Nanobody substitutions against Leptospira CutA

The target is the divalent-cation tolerance protein CutA from Leptospira: MASEEILVFTTISDRDMAEEHISEMLEQGIIISGTIFPEVELVYLWEGKITVDTENKILLKTTADKYDAIETYIQKRHPYIAPEIIRMDVSFGSPAYKAFVADKIKKNS

The starting nanobody, numbered sequentially along its chain, is: QLQLVESGGGLVQAGGSMRLSCAASRNIRYYRVGWHRQAPGKQRELVAKITYKRAKYADSVKGRFTISRDNTKNTVYLQMNSLKVEDTAVYYCAAKLQPYLPYYWGQGTQVTVSS

In silico complex, binder last:
């Protein structure tokens, strides 16, 4: 049975690193695709002050059986001490799109 | 701990050039590194920043200033061309690896542009 589709979020300060990491994960066959949301603002409280950092948000499309490989890749390759790695399970998607994605994963495994 | 030391400041005539250096105590290849400046009576402002390969500039310095990095020397540079009197300020180097960490700051270096 094909694994359930998931999304994995991460962030990185440099867009060229984002492209390199996505390319490497595609070559290893552990993701279907990566989407870069470039130059987004992360807004948070730091020591009582509103702080804004510029980041590139990365959305990885993959399957649940690839999650551990993705986490291992990011932990090893990502330059941050504590990189964001957040998994979201996909509850539903259009049947045609899900079939297309499943076919692409099968060909790349 | 990361330590940053700026150098290269001094007195320069308007229209002249100057290069600032920010030497780091260890590798900062993946840090976001910025040059900030503070003129007398003004707030500190970001002038230029560099991440791994990408640079961004304040509008007031675009086309005149260039930030660059030499990872073999753990050093970030600010090349300042076509200097104006309004560029007179103390210039500070700052670096941060990722969100939810503090910036590390250098002590600053004075740049004075005379007319």
């Amino acid at each position: 049975m094909a694994s359930e589709e998931i999304l994995v979020f991460t962030t990185i300060s440099d867009r060229d690193m984002a492209e390199e990491h996505i390319s490497e994960m595609l070559e290893q066959g552990i993701i279907i695709s990566g989407t870069i949301f470039p130059e987004v603002e992360l807004v948070y409280l730091w020591e009582g002050k509103i702080t804004v950092d510029t980041e590139n948000k990365i959305l990885l499309k993959t399957t649940a059986d690839k999650y551990d490989a993705i986490e291992t890749y990011i932990q090893k390759r990502h330059p941050y001490i504590a990189p964001e790695i957040i998994r979201m399970d996909v509850s539903f998607g259009s049947p045609a799109y899900k079939a297309f994605v499943a076919d692409k994963i099968k060909k790349n495994s | 701990q990361l330590q940053l030391v700026e150098s290269g400041g001094g007195l320069v005539q308007a229209g002249g050039s100057m290069r600032l250096s920010c030497a780091a105590s260890r590798n900062i290849r993946y840090y976001r590194v910025g040059w900030h400046r503070q003129a007398p009576g003004k707030q500190r402002e970001l002038v230029a920043k560099i991440t791994y390969k990408r640079a961004k500039y304040a509008d007031s310095v675009k086309g005149r200033f260039t930030i660059s990095r030499d990872n073999t020397k753990n050093t970030v540079y600010l090349q300042m061309n076509s200097l104006k009197v309004e560029d007179t300020a103390v210039y500070y180097c700052a670096a941060k690896l990722q969100p939810y960490l503090p910036y590390y700051w250098g002590q600053g270096t004075q740049v004075t542009v005379s007319s």

Every structure and every effect on binding described here is computed rather than measured.

Consider Tyr30 to Trp with Leu97 to Ile in the starting nanobody. Does the pair raise, lower or preserve binding?

Prediction: It lowers binding, so the starting design stays as the parent. In CDR1, Trp30 rests against the target's Met17 and Pro79, as tyrosine does. In CDR3, Ile97 keeps leucine's contact with target Ile81 but trades Tyr80 for Pro79. Either substitution could be responsible.

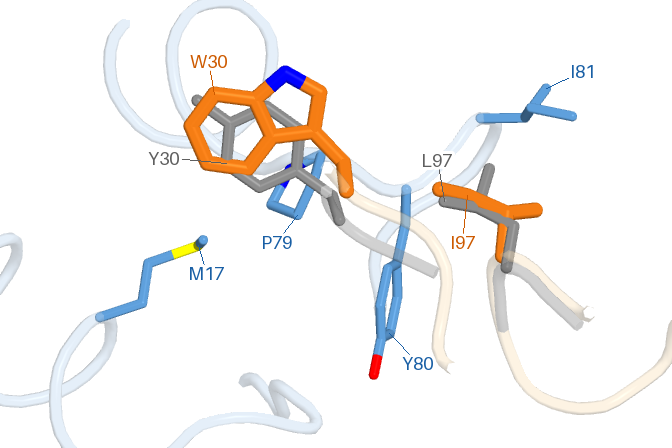
Tyr30 to Trp and Leu97 to Ile near target Met17, Pro79, Tyr80 and Ile81, with old side chains gray, new ones orange and target residues blue. These views use one predicted model apiece and draw its polar contacts as dashes; only those that persist from model to model count as bonds in the text.

Should Lys96 to Arg, in CDR3, be avoided?

Prediction: No, it boosts binding, and this variant becomes the parent. Arg96 keeps the salt bridge to target Asp53, though in this model it lacks lysine's hydrogen bond to Tyr44. Elsewhere, binder Arg29 gains a salt bridge to target Asp14 and the binder's Tyr30 backbone bonds to target Ser13, while binder Arg32 and Thr51 each lose a hydrogen bond. The benefit may come from this wider adjustment.

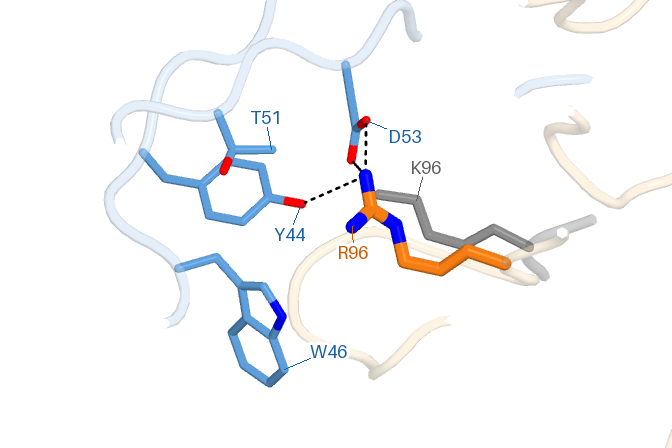
Lys96 to Arg beside target Tyr44, Trp46 and Asp53.

Is Arg96 to Tyr with Gln98 to Val expected to enhance or reduce affinity?

Prediction: It should reduce affinity greatly, and the variant cannot be placed reliably on the target. In the parent, Arg96 pairs with target Asp53, while Gln98 lies against target Tyr80 and hydrogen-bonds to the backbone of Ile81 and Ala82. Tyrosine lacks the charge and valine the amide, so both losses may matter.

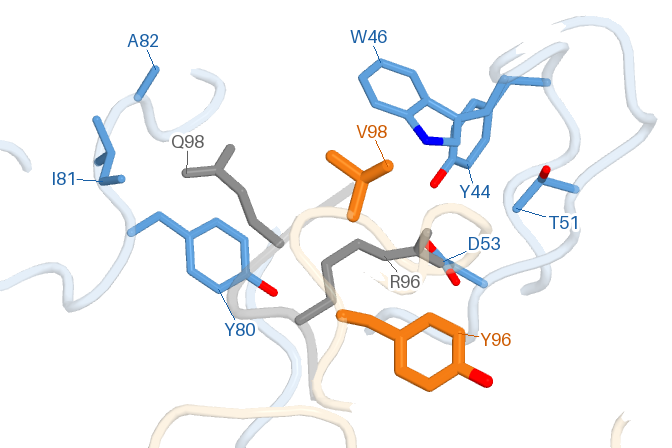
Arg96 to Tyr and Gln98 to Val, laid onto the parent's pose, near target Asp53, Tyr80, Ile81 and Ala82.

Would a variant with only Gln98 to Leu bind better or worse than the parent?

Prediction: Far worse, with no dependable model of the complex. Leucine is close to glutamine in size, but its side chain cannot hydrogen-bond to the target backbone at Ile81 and Ala82. This suggests that filling the space beside target Tyr80 is not enough.

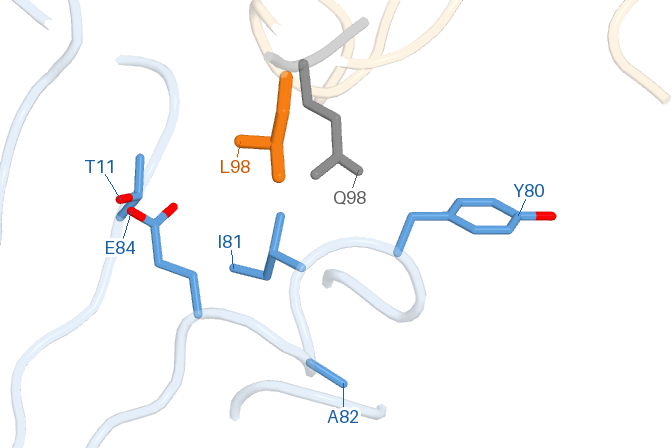
Gln98 to Leu beside target Tyr80, Ile81 and Ala82.

Consider Arg32 to Ser, in CDR1. Does it raise, lower or preserve binding?

Prediction: It lowers binding sharply, leaving the bound arrangement uncertain. The parent's Arg32 forms salt bridges with target Asp53 and Glu55 and a hydrogen bond to the backbone of Thr54 between them. Serine, short and uncharged, probably cannot grip this acidic strand.

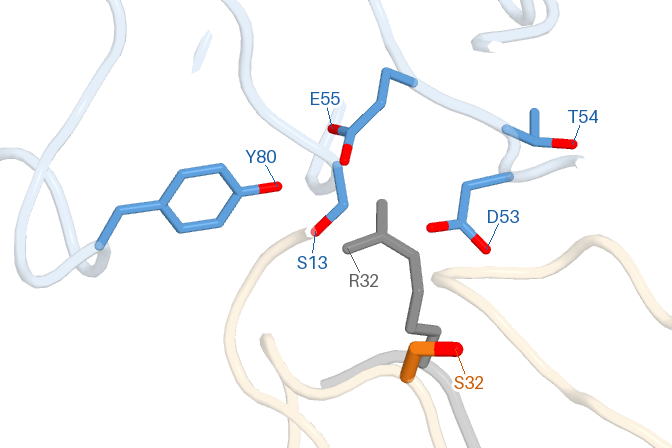
Arg32 to Ser beside target Asp53, Thr54 and Glu55.

Should Tyr52 to Gly with Gln98 to Lys be avoided?

Prediction: Yes, binding drops steeply, and no trustworthy complex emerges. Glycine removes the CDR2 ring that covers target Asp14, Arg15 and Asp16, while lysine replaces the amide that bonds to the target backbone. The trial does not separate the two effects.

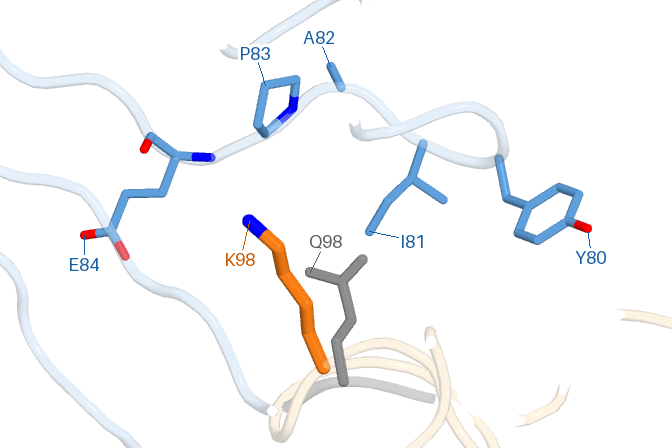
Gln98 to Lys near target Tyr80, Ile81, Ala82 and Glu84.

Is Arg54 to Tyr, in CDR2, expected to enhance or reduce affinity?

Prediction: It is expected to enhance it, and Tyr54 joins Arg96 in the new parent. Arginine forms a salt bridge with target Glu39. Tyrosine still touches Glu39, but also lies against target Thr54 and Asn56 and hydrogen-bonds to the latter. Binder Lys56 takes over the salt bridge, so the design seems to gain a broader fit without giving up the charge pair.

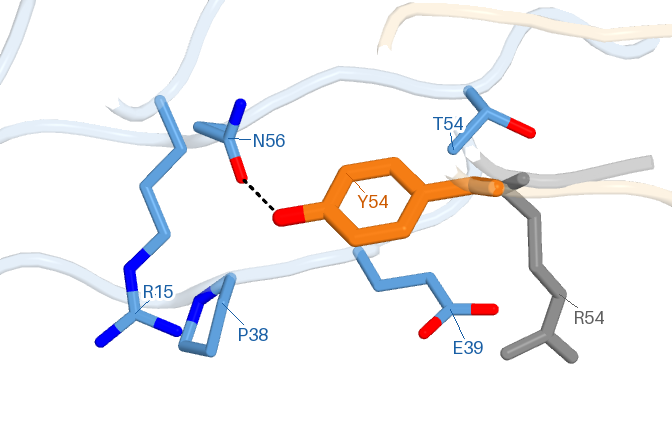
Arg54 to Tyr beside target Glu39, Thr54 and Asn56.

Would Tyr30 to Phe with Tyr100 to Arg make a better or worse binder than the parent?

Prediction: A much worse one, whose position on the target is unresolved. The parent's Tyr30 touches target Asp14, Met17 and Pro79, and its Tyr100, in CDR3, sits against target Tyr44 and Trp46. Phenylalanine keeps a ring, whereas arginine puts a charge beside an aromatic patch. That makes Arg100 the likelier cause, though it is not tested alone.

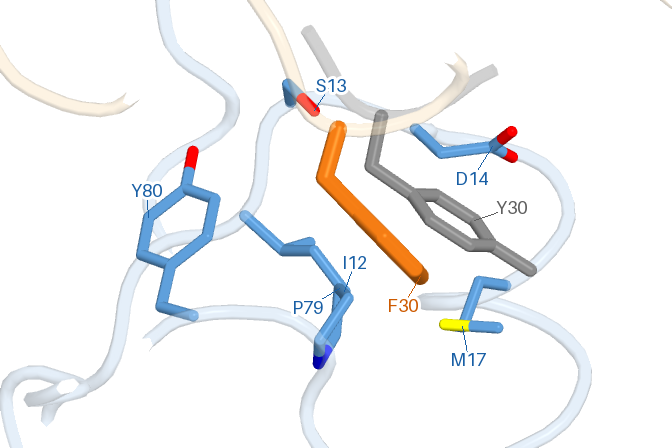
Tyr30 to Phe, laid onto the parent's pose, near target Ser13, Asp14, Met17 and Pro79.

Consider Thr51 to Asn with Tyr52 to Lys, both in CDR2. Do they raise, lower or preserve binding?

Prediction: They lower it greatly. Asn51 only grazes target Ser13 and Thr54, against which threonine sits. Lys52 gains salt bridges to target Asp14 and Asp16 but loses tyrosine's contact with Arg15, and binder Tyr54 parts from target Thr54 and Asn56. The new charge pairs apparently do not repay the lost fit.

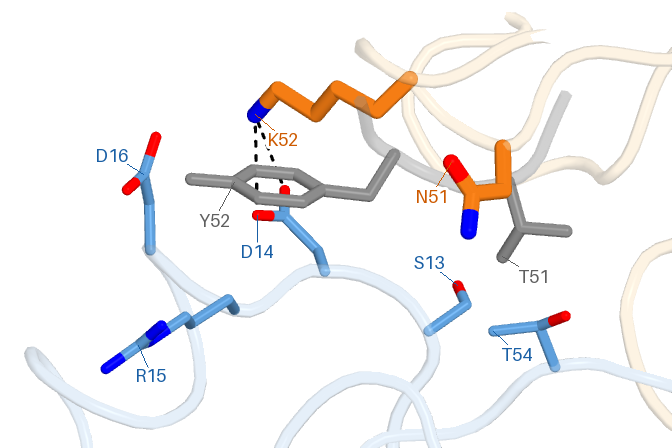
Thr51 to Asn and Tyr52 to Lys near target Ser13, Asp14, Asp16 and Thr54.

Should the binder substitution Thr51 to Tyr be avoided?

Prediction: Yes, binding falls a long way. Tyrosine touches the same target residues, Ser13 and Thr54, but binder Tyr30 loses its backbone bond to Ser13 and binder Lys56 its salt bridge to target Glu39. The bulky ring may push its neighbors out of position.

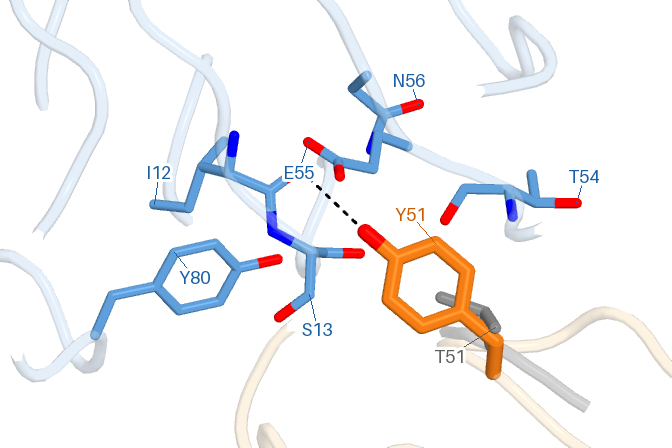
Thr51 to Tyr beside target Ser13 and Thr54.

Is Arg29 to Gly with Tyr54 to Phe expected to enhance or reduce affinity?

Prediction: A large reduction is expected. Gly29, in CDR1, gives up the salt bridge to target Asp14 and makes no lasting contact. Phe54 keeps target Glu39 but loses Thr54 and Asn56, and the salt bridge from binder Lys56 also goes. Two loops plausibly loosen at once.

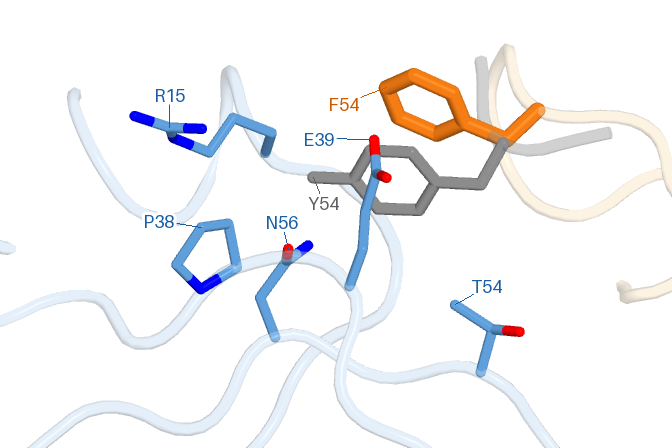
Tyr54 to Phe beside target Glu39, Thr54 and Asn56.

Would a variant with Arg29 to Asn and Leu97 to His bind better or worse than the parent?

Prediction: Far worse. Neutral Asn29 loses the pairing with target Asp14 and finds no steady partner. His97 stays against target Tyr80 and adds a hydrogen bond to the Pro79 backbone, but drops leucine's contact with Ile81. The lost charge, the lost hydrophobic contact or both may be responsible.

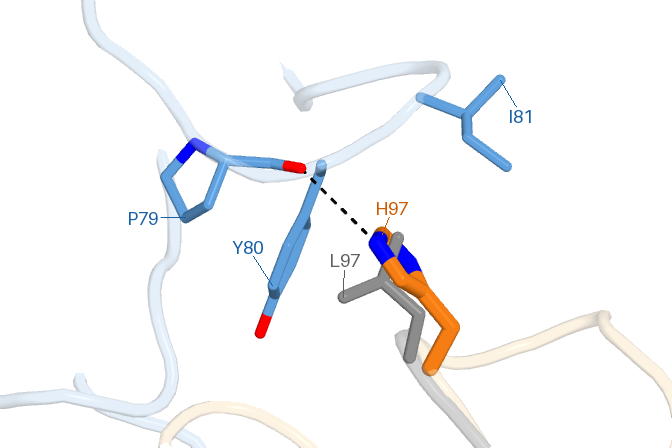
Leu97 to His beside target Pro79, Tyr80 and Ile81.

Consider Tyr54 to Phe on its own. Does it raise, lower or preserve binding?

Prediction: It lowers binding. Without the hydroxyl, the hydrogen bond to target Asn56 disappears and the ring touches only Glu39, which no longer pairs with binder Lys56. The hydroxyl probably holds the ring in place. The drop is smaller than when Gly29 is also present, which suggests that binder Arg29 contributes too.

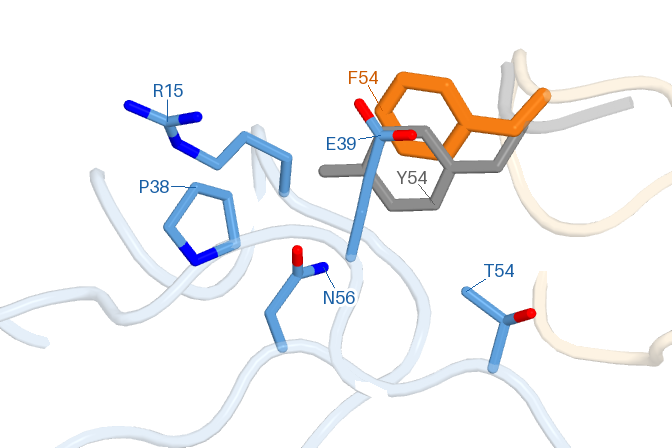
Tyr54 to Phe among target Pro38, Glu39, Thr54 and Asn56.

Should Arg32 to Gly with Tyr54 to Met be avoided?

Prediction: Yes, binding drops heavily, and the model offers no reliable placement. Glycine has no side chain to pair with target Asp53 and Glu55, and methionine lacks the ring and hydroxyl that meet target Thr54 and Asn56. Earlier single substitutions suggest that both positions matter.

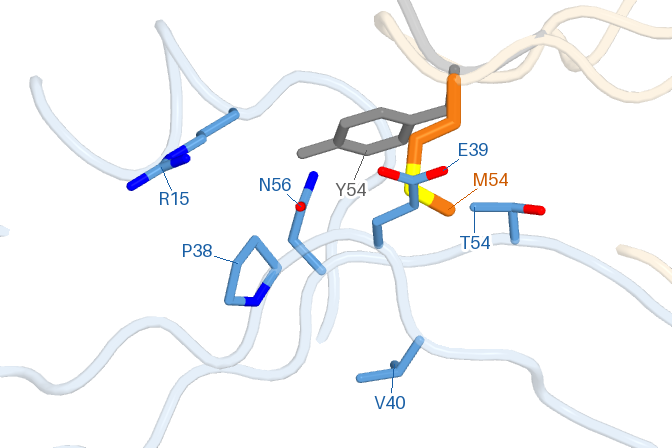
Tyr54 to Met, laid onto the parent's pose, near target Glu39, Thr54 and Asn56.

Is Arg32 to Gln with Arg96 to Lys expected to enhance or reduce affinity?

Prediction: It is expected to reduce it. Gln32 still touches target Asp53 but loses both salt bridges and the bond to the Thr54 backbone. Lys96 bonds to target Tyr44 and Asp53, just as Arg96 does in the current parent. The contacts therefore point to position 32, without isolating it.

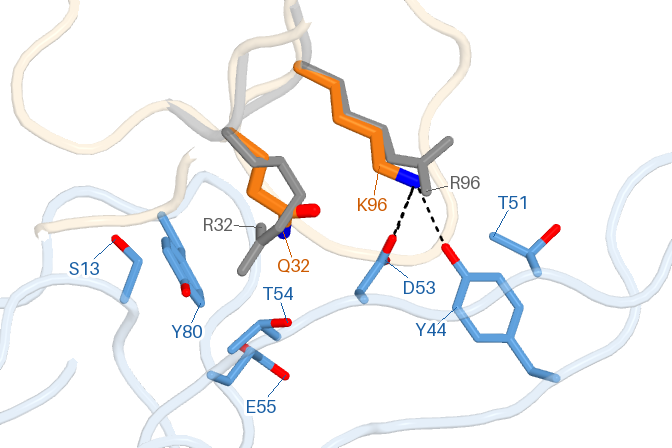
Arg32 to Gln and Arg96 to Lys near target Tyr44, Asp53, Thr54 and Glu55.

Would Tyr52 to Pro with Tyr54 to Arg make a better or worse binder than the parent?

Prediction: A far worse one. Pro52 touches target Ser13 and Asp14, leaving Arg15 and Asp16. Arg54 regains its salt bridge to target Glu39 but loses Thr54 and Asn56, and binder Thr51 loses its contacts. Arginine has already ranked below tyrosine at position 54, and rigid proline may also reshape CDR2.

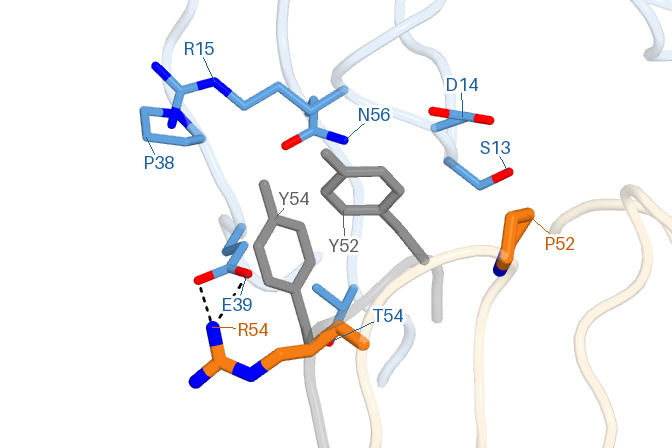
Tyr52 to Pro and Tyr54 to Arg near target Ser13, Asp14, Glu39 and Asn56.

Consider Tyr30 to Phe with Arg96 to Lys. Does the pair raise, lower or preserve binding?

Prediction: It raises binding, and both substitutions are kept. Phe30 retains the backbone hydrogen bond to target Ser13 and the contacts with Asp14, Met17 and Pro79. Lys96 retains the bonds to target Tyr44 and Asp53. Binder Arg32 loses its salt bridge to target Asp53, and binder Tyr100 its contact with target Trp46. The contacts do not explain the gain, and neither substitution can take the credit alone.

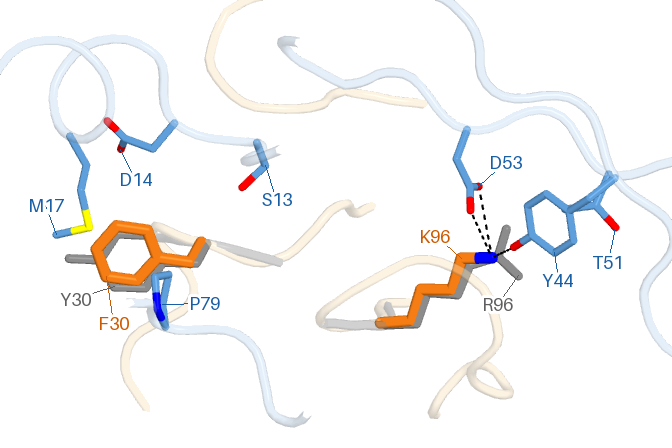
Tyr30 to Phe and Arg96 to Lys near target Ser13, Met17, Tyr44, Asp53 and Pro79.

This variant ranks highest in the series: QLQLVESGGGLVQAGGSMRLSCAASRNIRFYRVGWHRQAPGKQRELVAKITYKYAKYADSVKGRFTISRDNTKNTVYLQMNSLKVEDTAVYYCAAKLQPYLPYYWGQGTQVTVSS

It is predicted to bind far better than the starting nanobody, from which it differs only by Tyr30 to Phe and Arg54 to Tyr, since position 96 is lysine again.

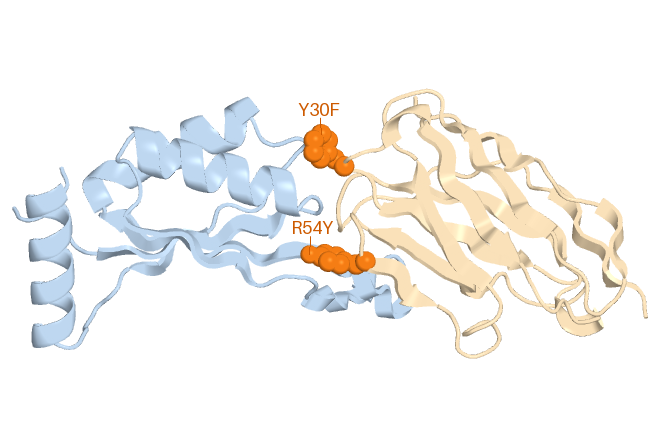
The whole final complex, with the target pale blue, the binder pale orange and the changed side chains, Phe30 and Tyr54, as orange spheres.

What does this target want from a binder?

The predictions favor long, positively charged side chains facing its acidic residues: binder Arg29 at target Asp14, Arg32 at Glu55, Lys56 at Glu39, and lysine or arginine at position 96 opposite Asp53. They also favor aromatic rings at particular binder sites: Phe30 against target Met17 and Pro79, Tyr52 across target Asp14 to Asp16, and Tyr54 with its hydrogen bond to target Asn56. Position 51 appears to suit a compact residue such as threonine. In CDR3, the favored designs keep the Gln98 amide for the target backbone at Ile81 and Ala82, with binder Leu97, Pro99 and Tyr100 covering hydrophobic surface around target Ile81 and Tyr44.

The predictions argue against shortening or neutralizing binder Arg32, making position 98 hydrophobic, putting a bulky ring at 51 or removing the hydroxyl at 54. On the weaker evidence of paired substitutions, they also discourage replacing binder Arg29, Tyr52, Leu97 or Tyr100. A nearby acid is not reason enough to add a positive charge: at binder positions 52 and 54, the modelled designs with tyrosine rank above those with a salt bridge.